# Side-chain swaps in an antibody Fv against rat alpha-1B-glycoprotein

The target was an Ig-like V-type domain of alpha-1B-glycoprotein from Rattus norvegicus. The site lay across several of its strands and the adjoining loops.

Target sequence: GPAPKPRLEALWKGKVPLGHEAIFQCHGHVPRVSMELVREGFKTPFWMASTTSTSAFLKLSFVGPQHTGNYSCRYTALSPFTFESGISDPVEVVVEGS

Starting Fv, heavy and light variable domains: VH: EVQLVESGAEVKKPGASVKVSCKASGYTFTDNGITWVRQAPGQGLEWMGWINPEAFNTNYAQRLQGRVTMTTDTSTSTAYMELRSLRSDDTAVYYCARLIYRRSGKYTIYFQPWGQGTLVTVSS VL: DIQMTQSPSSLSASVGDRVTITCRASQSIFGLLNWYQQKPGKAPKLLISAADTLQSGVPSRFSGSGSGTDFTLTISSLQPDDFATYYCQQGFNTHFTFGQGTKLEIK

Here is the predicted structure of the unmutated complex.
Amino acid sequence: GPAPKPRLEALWKGKVPLGHEAIFQCHGHVPRVSMELVREGFKTPFWMASTTSTSAFLKLSFVGPQHTGNYSCRYTALSPFTFESGISDPVEVVVEGS
Amino acid sequence: EVQLVESGAEVKKPGASVKVSCKASGYTFTDNGITWVRQAPGQGLEWMGWINPEAFNTNYAQRLQGRVTMTTDTSTSTAYMELRSLRSDDTAVYYCARLIYRRSGKYTIYFQPWGQGTLVTVSS
Amino acid sequence: DIQMTQSPSSLSASVGDRVTITCRASQSIFGLLNWYQQKPGKAPKLLISAADTLQSGVPSRFSGSGSGTDFTLTISSLQPDDFATYYCQQGFNTHFTFGQGTKLEIK
């Protein structure tokens, strides 16, 4: 099965103002990973960042009402042998005015 | 066959804006991001930003933040890049490209295919 | 931003020569490096993804290697069709960057 799921943390409180950004931190378990911000039903990650540490910052830029929803992260090892984690528990984004 | 076809060449004066279109065919438009890359005469490639057409989220190069807007129209499978407050050093060929993300096997992010390029000339 | 430095900036070589072009990243990007070929007046074409994965339709004389910060593109036996400028591109962060390019001229 997949490697242990990471934890996605919201770095803001409350609603996100329209046109602003939402910044998260994804906390994994191993170093040297690629991390992606994902949402069920969407095939392309909303953000991708790689890191030499076990965590990375992920974000949504210029949010609109369509960005309200539940977001998760996952990581993939960056060595020649790749493995994927499970998907984090979701974090809700609520865009002000949505 | 996947194709990206860009709008025609443009001649602009300093201070104007330009909007380049990129029409995609041969794949489901919302499955991949679209990136924009420009190349000034005799120079290398400069990444400008990318857009996720499914959710309209964008990421812009820091040098262009505030001057560039990337949008899509999913009903016509077309991406747009608008650059405002043009300067003479914005003269370049502007390429769109499909952003490919491969998760299984070797992870990687690359651009294929590319549009044919749109020359934008900014001169007095 | 991750700086990508190519070497050399240009070179001339004869048909049949072995050619090596290098790319160095300002920090480790593991194996997340891609190589493109661009001929004059044309859009870039992807040759190699993820340091060493040859793209479909690309001749086997092209190969890539490296990890961490140092990467190479090799053409084992140069052909006339290989006259072009070559670019590396890091796929490590979604704030993508390219090397400055290496112009290969055929003698």

All structures and binding outcomes here were computed, not measured. Numbering is sequential along each chain rather than following an antibody scheme. Binder residues are labelled heavy or light, and all others belong to the target. Each mutant was built on, and compared with, the baseline, meaning the best design up to that point.

## 1. Light G31D

Light Gly31, in CDR-L1, had no contacts to assess because the starting Fv lacked a reliable pose. G31D was predicted to enhance affinity and became the baseline. Light Asp31 only grazed Ser79, too little to explain the gain.

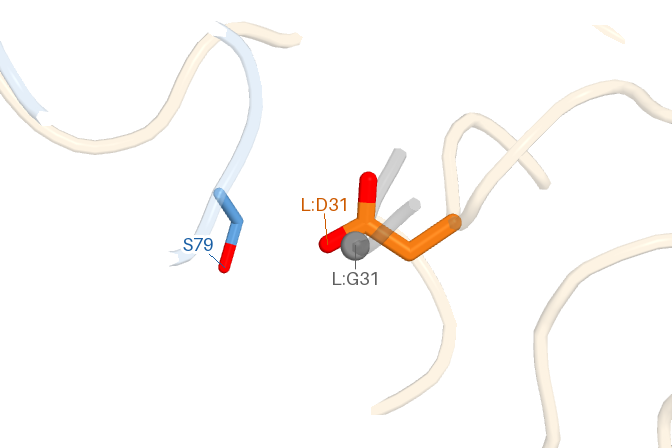
Light G31D near Ser79, with the old side chain gray, the new one orange and target residues blue. In every panel, a dashed line is a polar contact in that particular model; a bond that most other predictions lack is treated as absent in the text.

## 2. Light F92L

Light Phe92, in CDR-L3, rested against Ser50. Predicted binding placed F92L about level with the baseline, so it was not kept. Light Leu92 still packed on Ser50 and hydrogen-bonded to it through its own backbone, while heavy Arg103 lost a hydrogen bond to Thr76. The aromatic ring seemed dispensable here.

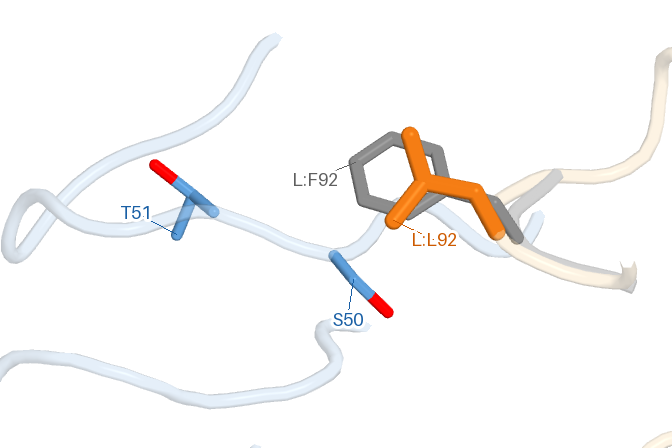
Light F92L beside Ser50 and Thr51.

## 3. Heavy N57Q

Heavy Asn57, in CDR-H2, packed against Phe46. Under N57Q, predicted binding was far better, and the mutant became the baseline.

Heavy Gln57 packed on Leu60 and hydrogen-bonded to the Ser61 and His67 side chains and the backbone of Ser61 and Phe62. Its extra methylene probably brought the amide within reach of this polar cluster. Nearby, heavy Trp50 met Trp47, heavy Asn52 shifted its hydrogen bonding from the Thr44 backbone to that residue's side chain and the Pro45 backbone, and heavy Ala55 left Phe42.

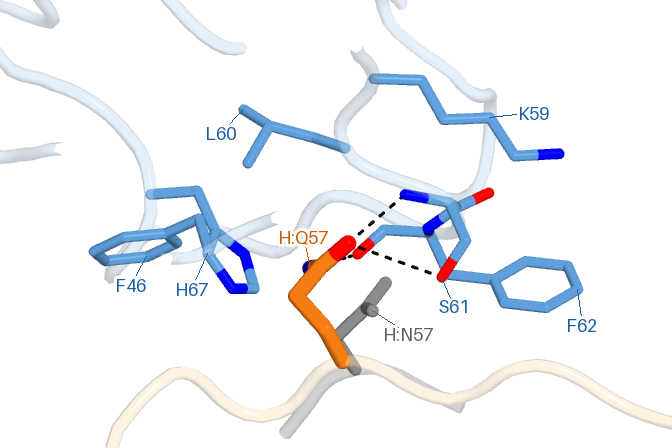
Heavy N57Q among Phe46, Leu60, Ser61, Phe62 and His67, with the old binder laid onto the new pose.

## 4. Heavy R103K

Heavy Arg103, in CDR-H3, formed a salt bridge with Glu84 and packed on Glu36 and the like-charged Arg74. R103K was predicted to roughly preserve affinity and was not adopted. Heavy Lys103 paired with Glu36 instead, still close to Arg74, so one salt bridge apparently stood in for another.

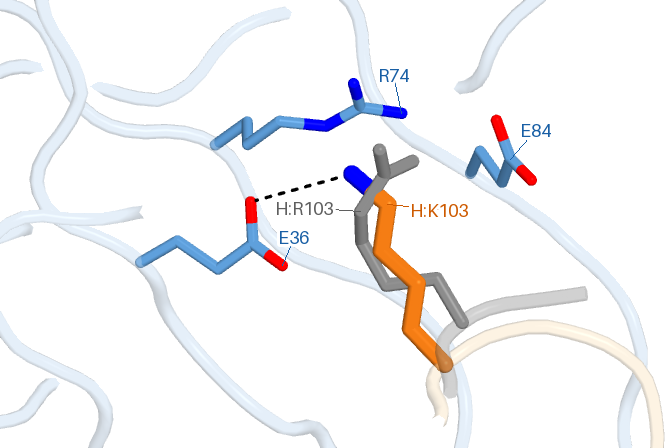
Heavy R103K with Glu36, Arg74 and Glu84.

## 5. Heavy T30D/light F30W

Heavy Thr30, in CDR-H1, brushed Lys43 and Thr44, while light Phe30, in CDR-L1, lay against Arg32, Thr51, Thr52 and Leu78. The mutant fell far below the baseline in predicted binding and was dropped. It had no reliable pose. Tryptophan may have been too bulky, or the new charge poorly placed, but the swaps could not be separated.

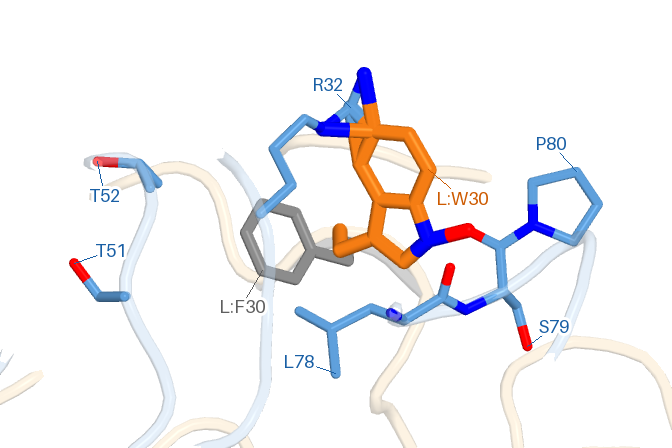
Light F30W among Arg32, Thr51, Thr52 and Leu78.

## 6. Heavy K106R/light F30I

Heavy Lys106, in CDR-H3, had no stable contact, and light Phe30 still packed on Arg32, Thr51, Thr52 and Leu78. With this pair, predicted binding was better, and both swaps entered the baseline.

Heavy Arg106 just reached Thr82, and light Ile30 kept the old packing except at Thr51. Light Phe92 picked up Thr51 and a backbone-to-backbone hydrogen bond with Ser50. Heavy Tyr107 gained packing on Thr76, while heavy Tyr101 left Glu36. The smaller isoleucine may have let CDR-L3 settle closer, though neither swap was tested alone.

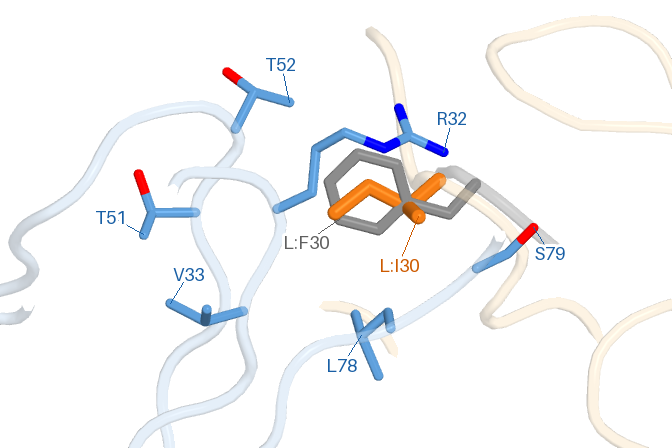
Light F30I with Arg32, Thr51, Thr52 and Leu78.

## 7. Light G91L

Light Gly91, in CDR-L3, made glancing contact with Met48. G91L was predicted to leave affinity about the same and was not retained. Light Leu91 found no steady partner, so its added bulk apparently went unused. Heavy Tyr101 regained Glu36 and heavy Arg103 packed on Glu84, without evident benefit.

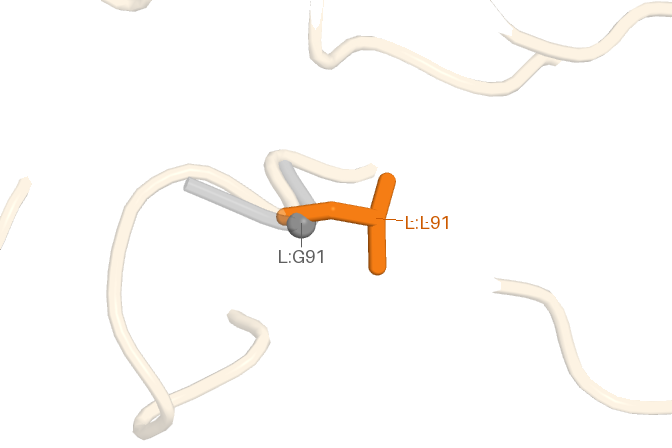
Light G91L, with no target residue close enough to be drawn.

## 8. Heavy E54Q/R103Y

Heavy Glu54, in CDR-H2, packed on Phe42 and Lys43 and hydrogen-bonded to the Thr44 side chain and the backbone of Lys43 and Thr44. Heavy Arg103 formed salt bridges with Glu36 and Glu84. The mutant ranked below the baseline in predicted binding and was set aside.

Heavy Gln54 kept Phe42 and the backbone bonds but lost the Lys43 packing and the bond to the Thr44 side chain. Heavy Tyr103 disengaged, and heavy Arg102 took over its salt bridges. That compensation hinted that the cost lay at heavy position 54, without proving it.

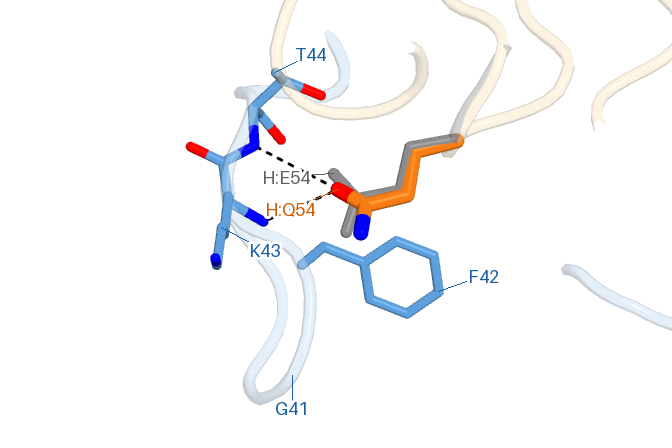
Heavy E54Q beside Phe42, Lys43 and Thr44.

## 9. Heavy R103K

This swap was revisited on the newer baseline, where heavy Arg103 bridged Glu36 and Glu84 and packed on Arg74. Predicted binding was essentially unaffected, and arginine stayed. Heavy Lys103 had no lasting contact this time, but heavy Arg102 paired with the same glutamates. The patch seemed to accept a positive charge from either position.

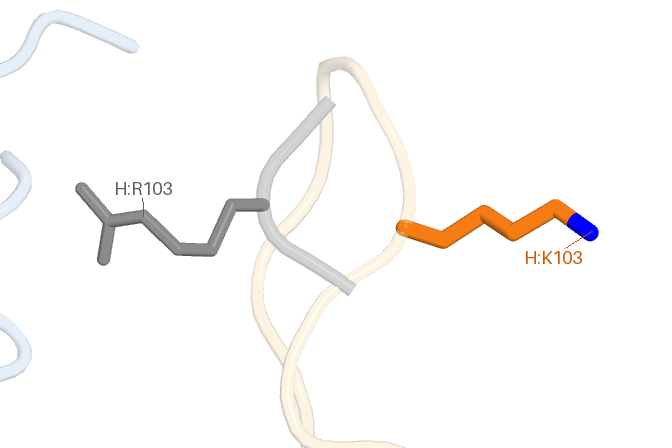
Heavy R103K, with the old binder laid onto the new pose and no target residue close enough to be drawn.

## 10. Light I30F/D31L

Light Ile30 packed on Arg32, Thr52 and Leu78, and light Asp31 on Ser79. The pair was predicted to lower affinity and was discarded.

Both new side chains kept those partners. However, light Leu32 lost Leu78, light Phe92 lost its backbone-to-backbone bond with Ser50, and heavy Tyr107 left Thr76. Restoring phenylalanine may have undone the fit seen in mutant 6, though removing the aspartate could also have mattered.

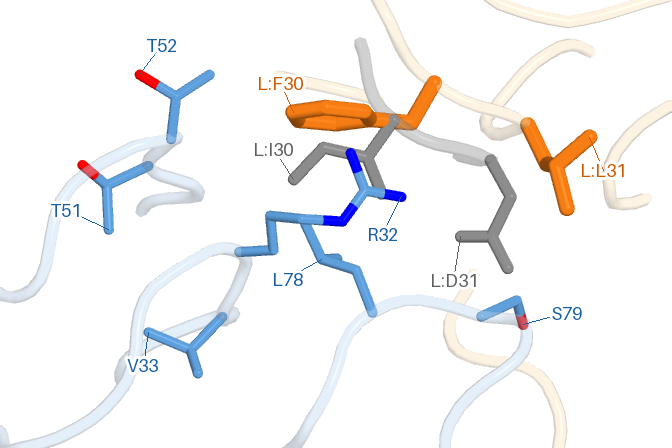
Light I30F/D31L with Arg32, Thr52, Leu78 and Ser79.

## 11. Heavy A55N

Heavy Ala55, in CDR-H2, packed on Phe46 and hydrogen-bonded through its backbone to His67. A55N came out about level with the baseline in predicted binding and was not carried forward. Heavy Asn55 kept those contacts, reached Phe42 and bonded to the Pro45 backbone. Heavy Phe56 lost Gln66 and heavy Tyr107 lost Thr76, perhaps cancelling the gains.

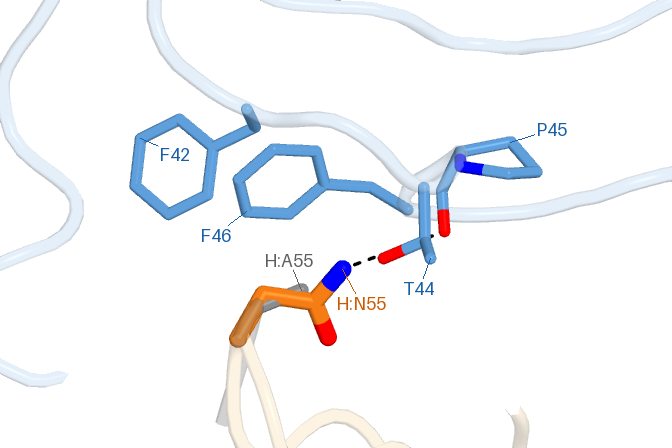
Heavy A55N near Phe42, Pro45 and Phe46.

## 12. Heavy Q57N/light I30L

Heavy Gln57 engaged Leu60, Ser61, Phe62 and His67, while light Ile30 packed on Arg32, Thr52 and Leu78. Under these swaps, predicted binding was worse, and the baseline stood.

Heavy Asn57 still met Leu60 and bonded to the backbone of Phe46 and Ser61, but missed Phe62 and the Ser61 and His67 side chains. Light Leu30 lost Leu78. The shorter amide was a likely contributor, given mutant 3, but the leucine may have shared the cost.

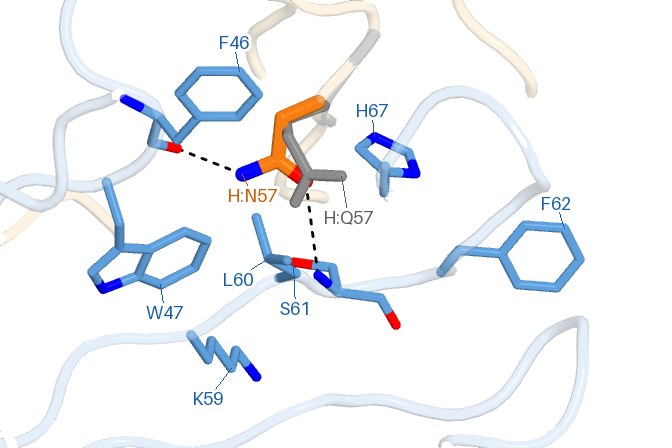
Heavy Q57N among Phe46, Leu60, Ser61, Phe62 and His67.

## 13. Heavy N52R/N59D

In CDR-H2, heavy Asn52 hydrogen-bonded to Thr44 and the Pro45 backbone, and heavy Asn59 packed on Trp47. The mutant was predicted to lose affinity and was not kept. Heavy Arg52 merely skimmed Pro45 and Phe46, whereas heavy Asp59 stayed on Trp47. Arginine was plausibly too long to make the short amide's hydrogen bonds, although the new negative charge could not be ruled out.

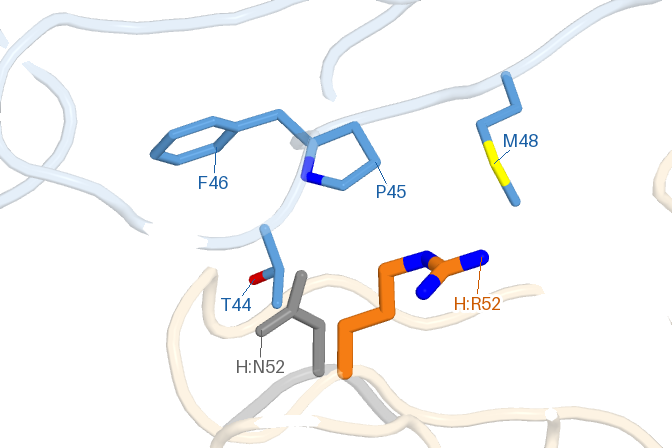
Heavy N52R beside Thr44, Pro45 and Phe46.

## 14. Light N93D

Light Asn93, in CDR-L3, lightly touched Met48. Predicted binding put N93D roughly even with the baseline, which remained in place. Light Asp93 had no steady contact, light Phe92 lost its hydrogen bonding to Ser50, and heavy Ile109 left Met48. Those contacts therefore appeared not to be essential.

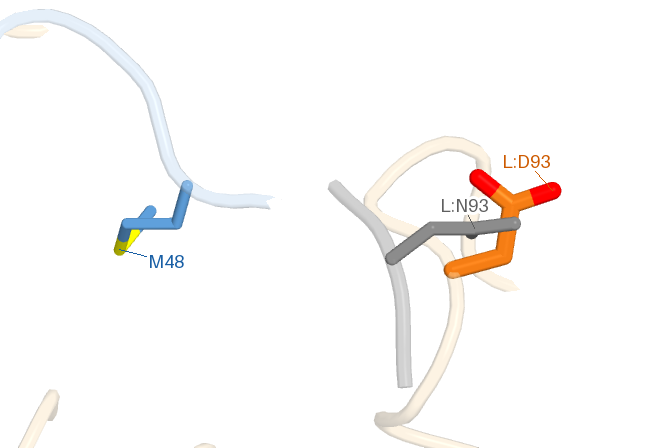
Light N93D near Met48.

## 15. Light S28K

Light Ser28, in CDR-L1, sat at the fringe of Thr52. Under S28K, predicted binding was about the same, and serine was retained. Light Lys28 touched Thr52 just as faintly, suggesting a rim position with no partner for the charge.

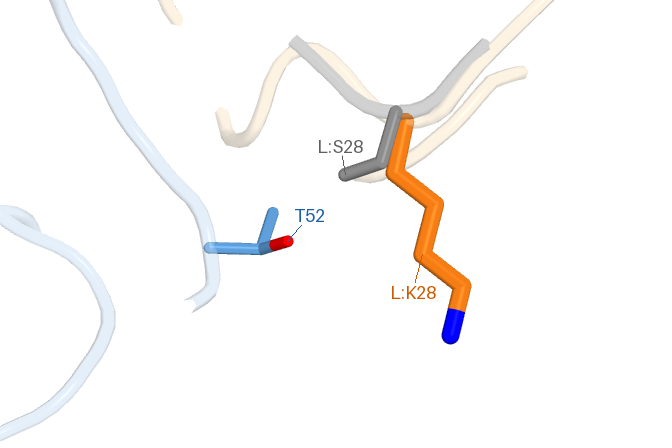
Light S28K near Thr52.

## 16. Heavy E54D/R103L

Heavy Glu54 gripped the loop from Phe42 to Thr44, and heavy Arg103 paired with Glu36 and Glu84. These swaps were predicted to reduce affinity and were dropped.

The shorter heavy Asp54 kept Phe42 and the Lys43 backbone but no longer bonded to Thr44. Heavy Leu103 packed on Glu36, and no neighbor replaced the salt bridges. Lost reach, lost charge or both could have been responsible.

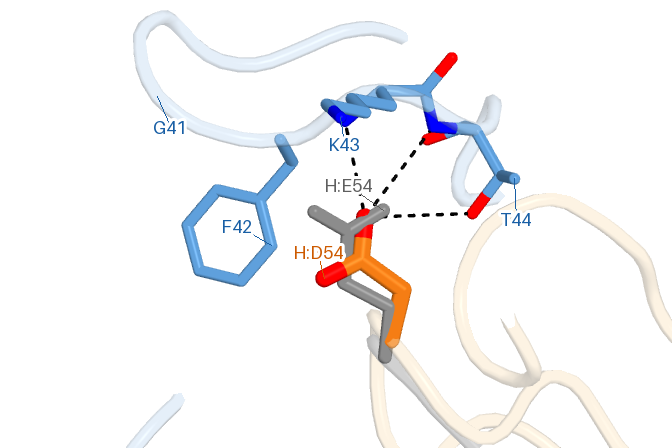
Heavy E54D beside Phe42, Lys43 and Thr44.

## 17. Heavy E54W/Y107T

Heavy Glu54 held the same loop, while heavy Tyr107, in CDR-H3, packed on Ser34, Thr76 and Leu78 and hydrogen-bonded to Glu36. The mutant landed far below the baseline in predicted binding and was discarded.

Heavy Trp54 bonded to Thr44 and packed there and on Pro45, but lost Phe42 and the backbone bonds. Heavy Asn52 also lost its bond to Thr44. Heavy Thr107 retained only Ser34 and Leu78. Disturbing separate patches at once probably explained the large drop, with each swap's share unknown.

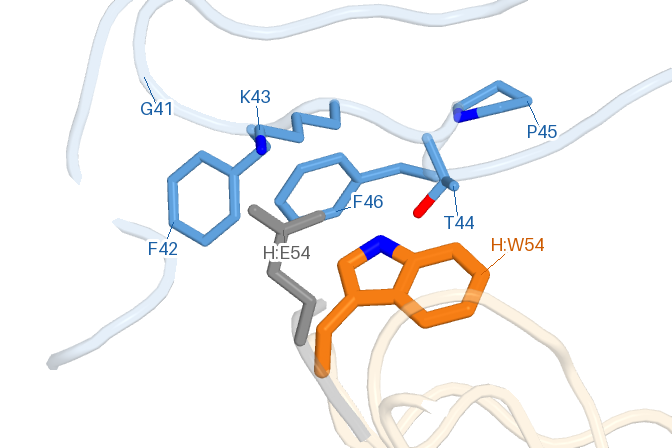
Heavy E54W against the loop from Gly41 to Phe46.

## The resulting design

The best design was mutant 6, carrying heavy N57Q/K106R and light F30I/G31D. It had a confidently modelled interface and far better predicted binding than the start.

Final sequences: VH: EVQLVESGAEVKKPGASVKVSCKASGYTFTDNGITWVRQAPGQGLEWMGWINPEAFQTNYAQRLQGRVTMTTDTSTSTAYMELRSLRSDDTAVYYCARLIYRRSGRYTIYFQPWGQGTLVTVSS VL: DIQMTQSPSSLSASVGDRVTITCRASQSIIDLLNWYQQKPGKAPKLLISAADTLQSGVPSRFSGSGSGTDFTLTISSLQPDDFATYYCQQGFNTHFTFGQGTKLEIK

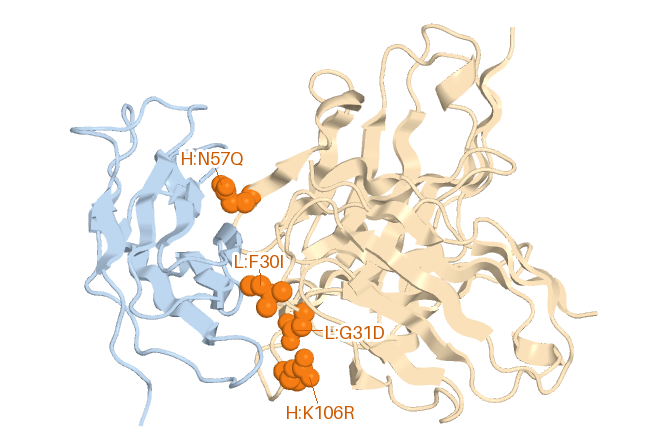
The final complex, with the target pale blue, the binder pale orange and side chains that differ from the start as orange spheres.

## What the predictions favored

CDR-H2 carried much of the interface. The clearest preference was for glutamine at heavy 57, long enough to hydrogen-bond with Ser61, Phe62 and His67. The predictions also favored glutamate at heavy 54 and asparagine at heavy 52, facing the loop from Phe42 to Pro45, although both were only changed in paired swaps.

In CDR-H3, the favored designs offered Glu36 and Glu84 a positive charge, from heavy 103 or 102, and kept heavy Tyr107 across Ser34, Thr76 and Leu78. On the light chain, they had a compact, branched isoleucine at 30 against Arg32, Thr52 and Leu78, and aspartate at 31 beside Ser79. The swaps tried at heavy 55 and light 28, 91, 92 and 93 made little difference.

The predictions argued against shortening heavy 57, and more tentatively against shortening, neutralizing or enlarging heavy 54, placing arginine at heavy 52, shrinking heavy 107, or putting a large aromatic at light 30.